# Side-chain review of a minibinder against penicillinase repressor

Target, penicillinase repressor: MASLTAGELDVMRILWDRGKLKPAEIQQLYPRPIKNAAVRFQLRVLLEKGHVSRRKVGKAYYYAAVTRRDGALRKMARRMADAFSGGSTAGLIAELIKSEKLTADEIRELKRIAGEKPGNANDTRGENQ

Starting minibinder: SNSNLSSKEKENILIGFTLWKLGKIILIEAENSGKNYSEEEKEIMKEAKFLAKDVLEYLKRKA

Predicted structure:
């Protein structure tokens, strides 16, 4: 259930976008200067956290993401829910709605993404019959 | 509607947007001294905001 630090997230983003890579390739793609040893340290931490796997091919290790991008998102949603809404992801959404910090455009976009499930069935009355 | 997005991807967009907005709102409140959050809570919110933004941008490229 381990979270990602900012540096670890940068490595994960590279692996999510590019697939399997050697440490030197990750270093080359890193968004700022970094020593190869620092990349290898980050990879060791990610390996221990279970976010990446590695396989030796020849003399080099290739690293790949095990945790999917959406899986990391869901784990972070759980962490935030545990900290701020009693462990419920639905509670986070309710808290956002109740905050009234959403613009009308943002509300409209959320409705569009969620889709219109019942269609125009809200003309019905007395659904408890 | 966007037929390239699965139901799972739509759910992920909702979750990502929620984390991103709440992370922003809470961090702004912390900076404006309207509320006190622990350093751990602030770190959680920063990480949530960055991860959620990455996921949302990725899903937009895919759509």
């Amino acid at each position: 259930m381990a979270s990602l630090t900012a540096g670890e997230l940068d490595v994960m983003r590279i692996l999510w976008d590019r697939g399997k890579l050697k440490p030197a390739e990750i270093q080359q793609l890193y968004p700022r200067p970094i020593k190869n040893a620092a990349v290898r340290f980050q990879l060791r931490v990610l390996l221990e956290k279970g976010h990446v796997s590695r396989r030796k091919v020849g003399k080099a290790y290739y690293y790949a993401a095990v945790t999917r991008r959406d899986g990391a998102l869901r784990k972070m949603a759980r962490r935030m829910a545990d900290a701020f809404s009693g462990g419920s992801t639905a509670g986070l959404i309710a808290e956002l709605i109740k905050s009234e910090k959403l613009t009308a455009d943002e509300i409209r976009e959320l409705k569009r993404i969620a889709g219109e499930k019942p269609g125009n069935a809200n003309d019905t009355r007395g659904e408890n019959q | 509607s966007n037929s390239n997005l699965s139901s799972k991807e739509k759910e992920n967009i909702l979750i990502g947007f929620t984390l991103w907005k709440l992370g922003k709102i809470i961090l702004i409140e912390a900076e404006n001294s309207g509320k006190n959050y622990s350093e751990e809570e602030k770190e959680i919110m920063k990480e949530a905001k960055f991860l959620a933004k990455d996921v949302l941008e990725y899903l937009k490229r895919k759509a």

All structures and binding outcomes here are computed, not measured.

## Contacts along the two binder helices

Round 1 makes two swaps in the binder's first helix, I15Y and I25Y. Ile15 rests on target Leu73 and Thr89, and Ile25 on target Lys101. The variant is predicted to be a much poorer binder than the start, which remains the working design. It has no reliable placement on the target. A tyrosine ring may be too bulky at either site.

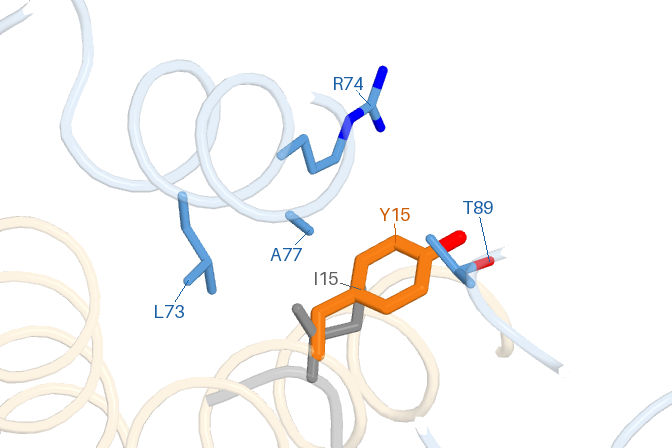
I15Y near target Leu73, Arg74, Ala77 and Thr89, with the old side chain gray, the new one orange and target residues blue. Dashes in these pictures mark polar contacts in a single prediction; the text counts only contacts that most of the models share.

Round 2 pairs A52F with R61V in the second helix. Ala52 grazes target Leu73, while Arg61 forms a salt bridge with target Asp17 and lies near the target's like-charged Arg69. Predicted affinity comes out far behind the working design. The bound arrangement is uncertain, so crowding by phenylalanine and loss of the bridge both remain possible causes.

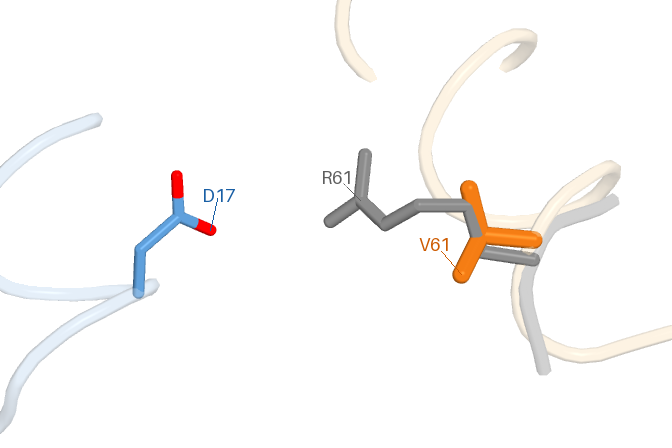
R61V beside target Asp17, with the variant laid onto the earlier design's pose.

Round 3 combines E11R and L51F, one on each helix. Glu11 bridges to target Arg74, and Leu51 nestles among target Trp16, Ala72, Leu73 and Met76. The computed outcome for binding is a decline. No dependable complex emerges, but arginine could repel Arg74, and phenylalanine may fit leucine's space poorly.

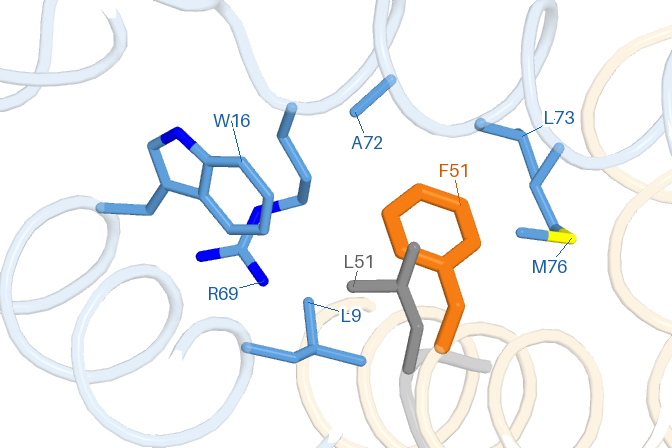
L51F among target Leu9, Trp16, Ala72, Leu73 and Met76.

Round 4 tests L22I alone, at a first-helix leucine touching target Leu92 and Leu96. Per the model, the swap probably impairs recognition of the target. The new contacts cannot be assigned. Both residues are hydrophobic and equal in size, which suggests that isoleucine's branching next to the backbone is the difficulty.

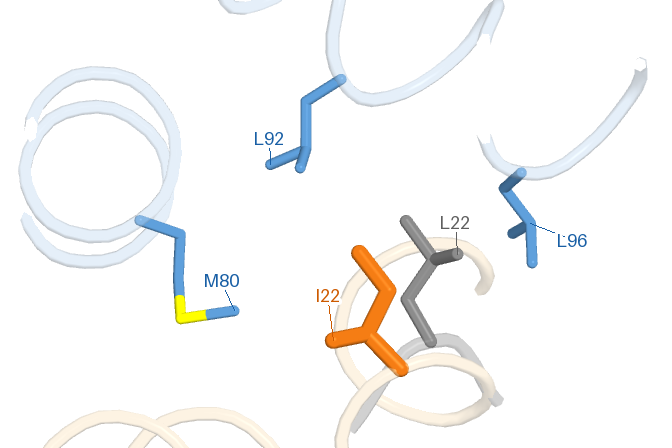
L22I with target Met80, Leu92 and Leu96.

Round 5 tries L19F and E41L. Leu19, in the first helix, lies against target Met76, Ala77 and Met80; Glu41, in the second, meets target Phe84. Modelled binding drops sharply, leaving no trustworthy pose. The ring may overfill the space around Ala77, although E41L could share the blame.

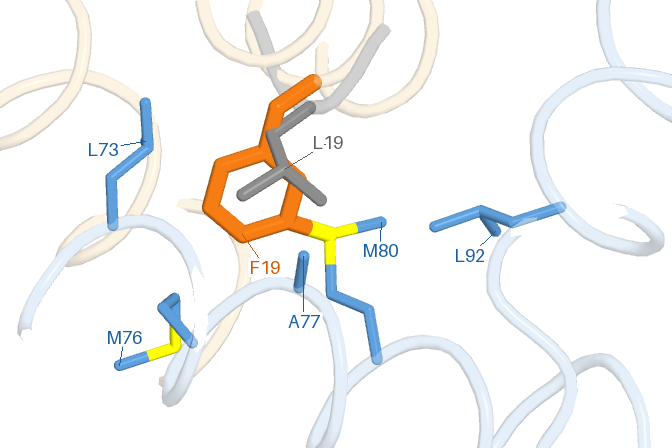
L19F with target Leu73, Met76, Ala77, Met80 and Leu92.

Round 6 makes I15V and F17Y in the first helix. Ile15 touches target Leu73 and Thr89, and Phe17 touches target Leu96, Leu102, Glu106 and Leu110. In the prediction, the variant behaves as a severely compromised binder, and its position is unresolved. Valine may leave a gap, or tyrosine's hydroxyl may be costly to bury among leucines.

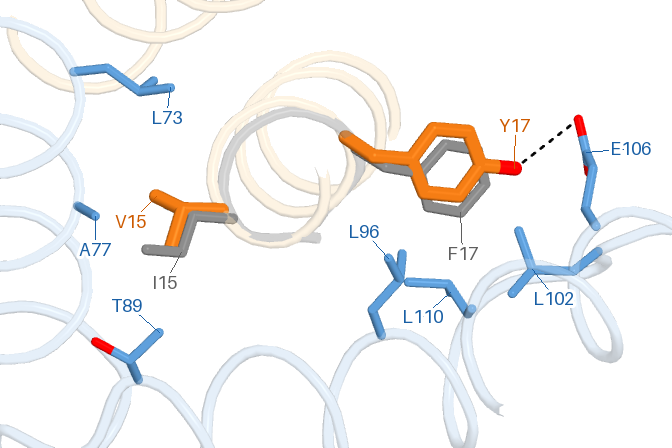
F17Y and I15V with target Leu73, Thr89, Leu96, Leu102, Glu106 and Leu110.

## Around target Glu109, Arg112 and Ile113

Round 7 introduces L56Y in the second helix and A63Q at the binder's C-terminus. Neither original residue keeps a steady hold on the target. Predicted affinity comes out ahead, and both swaps enter the working design. Tyr56 lies against target Glu109 and hydrogen-bonds to it, while Gln63 hydrogen-bonds to target Arg112. Binder Leu14 gains target Ile93, binder Phe17 trades target Leu102 for Glu109 and Ile113, and binder Arg61 loses its bridge. Reaching charged neighbors with polar groups probably helps, though neither swap is tested alone.

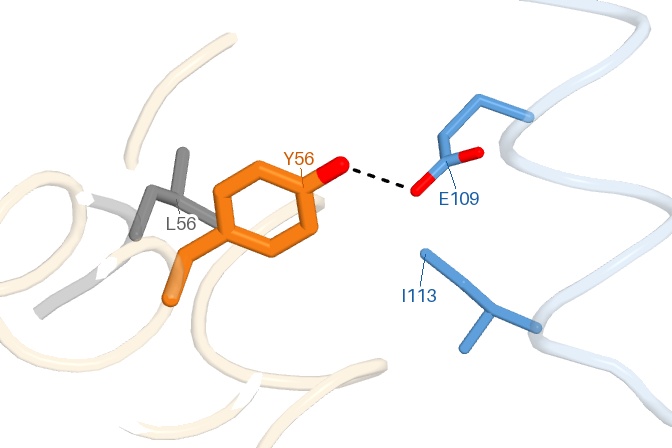
L56Y with target Glu109 and Ile113.

Round 8 pairs S7K with Y56K. Ser7, in the first helix, has no lasting target contact, whereas Tyr56 engages target Glu109. The computed outcome is a steep decline, with no settled pose. Lysine could in principle pair with glutamate, so the loss may reflect the missing ring and hydroxyl, or the added charge at binder position 7.

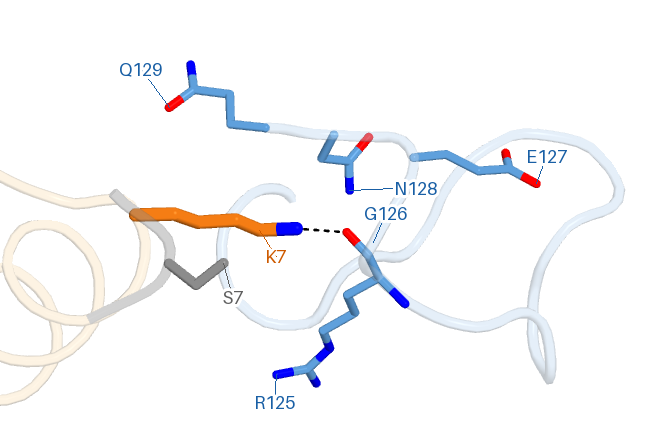
S7K with target Arg125 through Gln129.

Round 9 tests I13L, at a first-helix isoleucine touching target Ile113. Per the model, it probably enhances recognition, and it joins the working design. Leu13 touches the same partner, so the contacts do not explain the gain. Leucine's greater preference for helices may contribute.

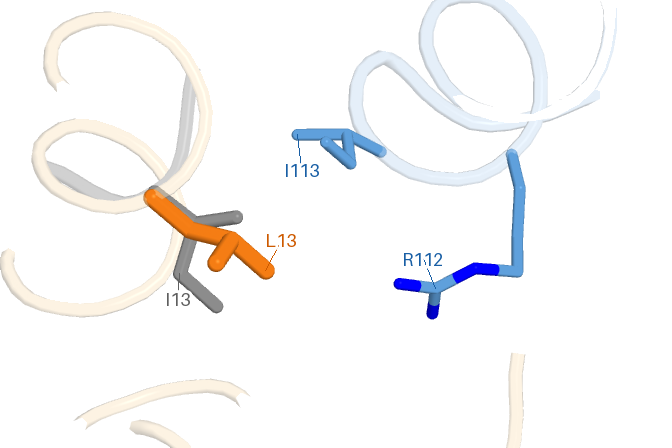
I13L with target Arg112 and Ile113.

## Around target Met80

Round 10 tries A48W, at a second-helix alanine resting on target Met76. Binding drops, per the model. Trp48 meets target Met80 instead, and binder Glu47 gives up its bridge to target Arg79 for contact with target Thr5. Binder Phe17 and Glu41 lose target Leu96 and Phe84, respectively. The large ring appears to shift the surrounding interface.

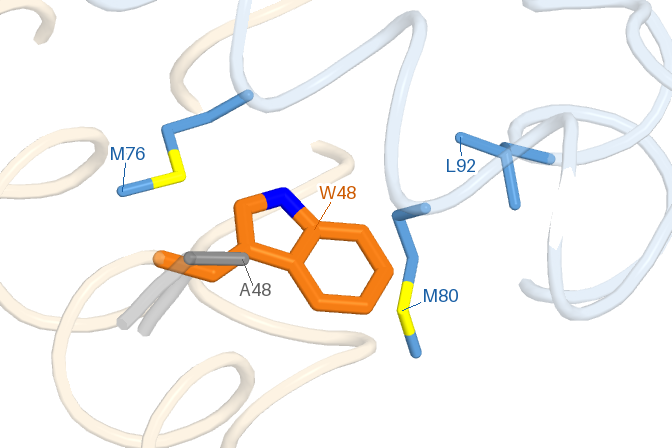
A48W with target Met76, Met80 and Leu92.

Round 11 makes L22R. In the working design, Leu22 contacts target Met80, Leu92, Glu95 and Leu96. The variant is predicted to be a weaker binder. Arg22 bridges to Glu95 but leaves Leu92, while binder Ile15 and Phe17 lose target Thr89 and Leu96, respectively. The charge pair apparently cannot repay the loss of leucine's hydrophobic fit.

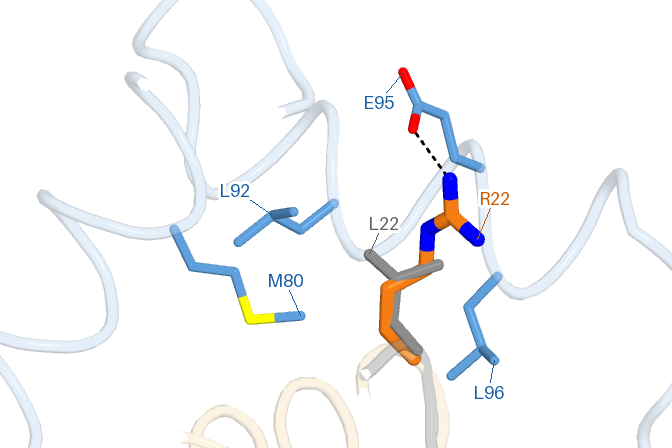
L22R with target Met80, Leu92, Glu95 and Leu96.

## Around target Arg69 and Arg74

Round 12 shortens two first-helix residues with E11D and I26V. Glu11 pairs with target Arg74, and Ile26 touches target Phe84. Predicted affinity comes out about even, and the working design is unchanged. Asp11 bridges to target Lys117 instead. Val26 retains Phe84, though binder Tyr37 and Glu41 lose it. One salt bridge may be standing in for the other.

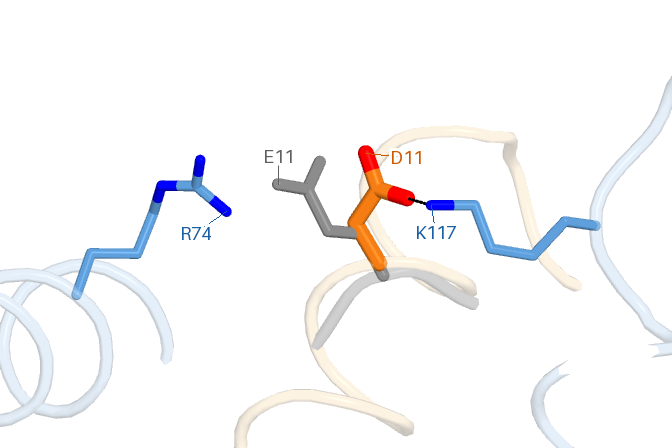
E11D with target Arg74 and Lys117.

Round 13 combines E11A, at the partner of target Arg74, with Y58Q, at a second-helix tyrosine lying against target Arg69. The computed outcome is a large decline. Ala11 makes no stable contact, while Gln58 still reaches Arg69. The missing salt bridge is a plausible cause, but so is losing the aromatic face against arginine.

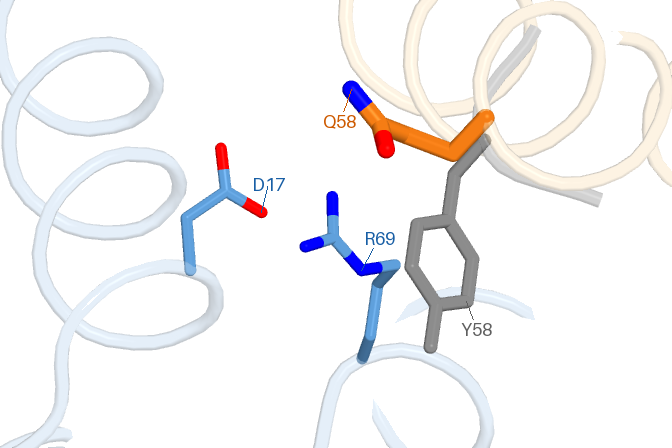
Y58Q with target Asp17 and Arg69.

Round 14 makes L22G and Y58E. Leu22 sits among target Met80, Leu92, Glu95 and Leu96, and Tyr58 beside target Arg69. Per the model, the pair probably impairs recognition severely, and no reliable complex results. Glycine removes the side chain and can loosen a helix. That fits the other losses on replacing Leu22, although Y58E may contribute.

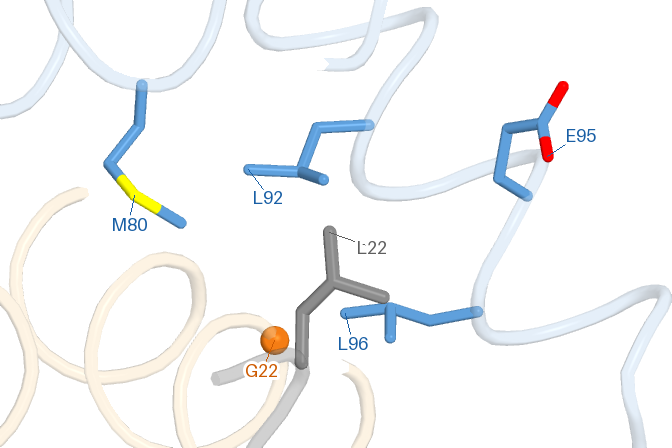
L22G with target Met80, Leu92, Glu95 and Leu96.

## Around target Leu73 and Ile113

Round 15 tries N2L and A52G. Asn2, in the binder's opening loop, has no steady partner, and Ala52 only brushes target Leu73. Modelled binding rises, and both swaps carry forward. Leu2 now reaches target Ile113, while Gly52 still skims Leu73. The added hydrophobic contact is a possible explanation, but the two effects cannot be separated.

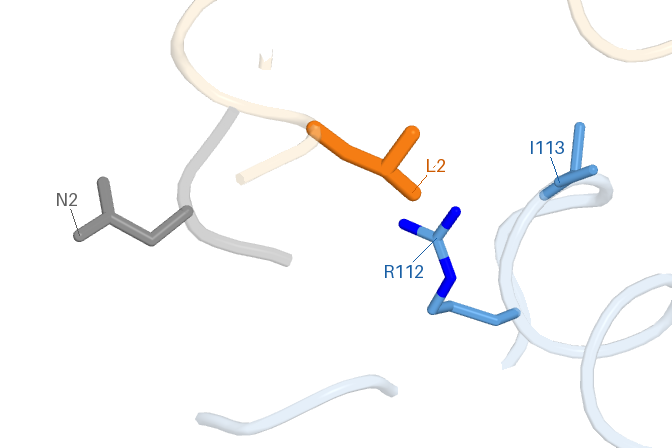
N2L with target Arg112 and Ile113, with the old binder laid onto the new pose.

Round 16 trims both helices with L14V and V55A. Leu14 touches target Ile93 and Ile113, and Val55 touches target Arg69 and Leu73. The variant is predicted to be an improved binder and becomes the working design. Val14 keeps both partners and adds target Ala114, while Ala55 keeps only Leu73. Binder Lys24 loses a bridge to target Glu106, and binder Tyr37 and Tyr56 lose target Phe84 and Ile113, respectively. Smaller side chains may let the helices seat better, though the contacts alone do not establish this.

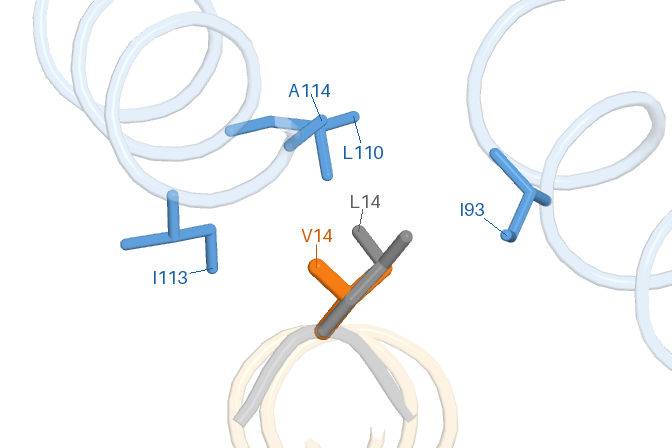
L14V with target Ile93, Leu110, Ile113 and Ala114.

## The whole interface

The best design carries N2L, I13L, L14V, A52G, V55A, L56Y and A63Q, and is predicted to bind far better than the start.

Final sequence: SLSNLSSKEKENLVIGFTLWKLGKIILIEAENSGKNYSEEEKEIMKEAKFLGKDAYEYLKRKQ

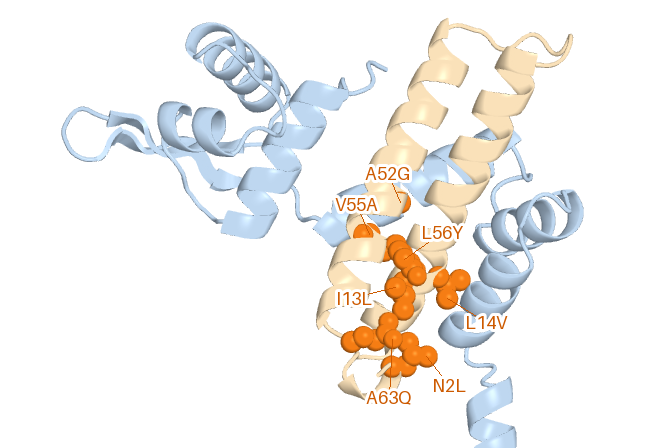
The final complex, with the target pale blue, the binder pale orange and side chains that differ from the start as orange spheres.

The predictions favor a closely fitted, largely hydrophobic first helix. Binder Leu13, Val14 and Phe17, joined by Leu2, gather around target Ile113. Binder Ile15 covers target Leu73, and binder Leu19 meets target Met76, Ala77 and Met80. Single swaps give the clearest guidance: leucine is preferred to isoleucine at binder positions 13 and 22, and to arginine at 22.

On the second helix, the predictions favor small residues at 48, 52 and 55, with Leu51 against target Trp16 and Met76. Of these, only position 48 is tested alone. Around this core, the favored design pairs binder Glu11 with target Arg74, Lys21 with target Glu106, and Asp54 and Tyr58 with target Arg69. Binder Tyr56 and Gln63 supply hydrogen bonds to target Glu109 and Arg112.

The predictions argue against tryptophan at binder position 48 and against trading Leu22 for a salt bridge. On the weaker evidence of paired swaps, they also discourage aromatic rings at binder positions 15, 19, 51 and 52, removing the acid at 11, and replacing Phe17, Tyr56 or Tyr58.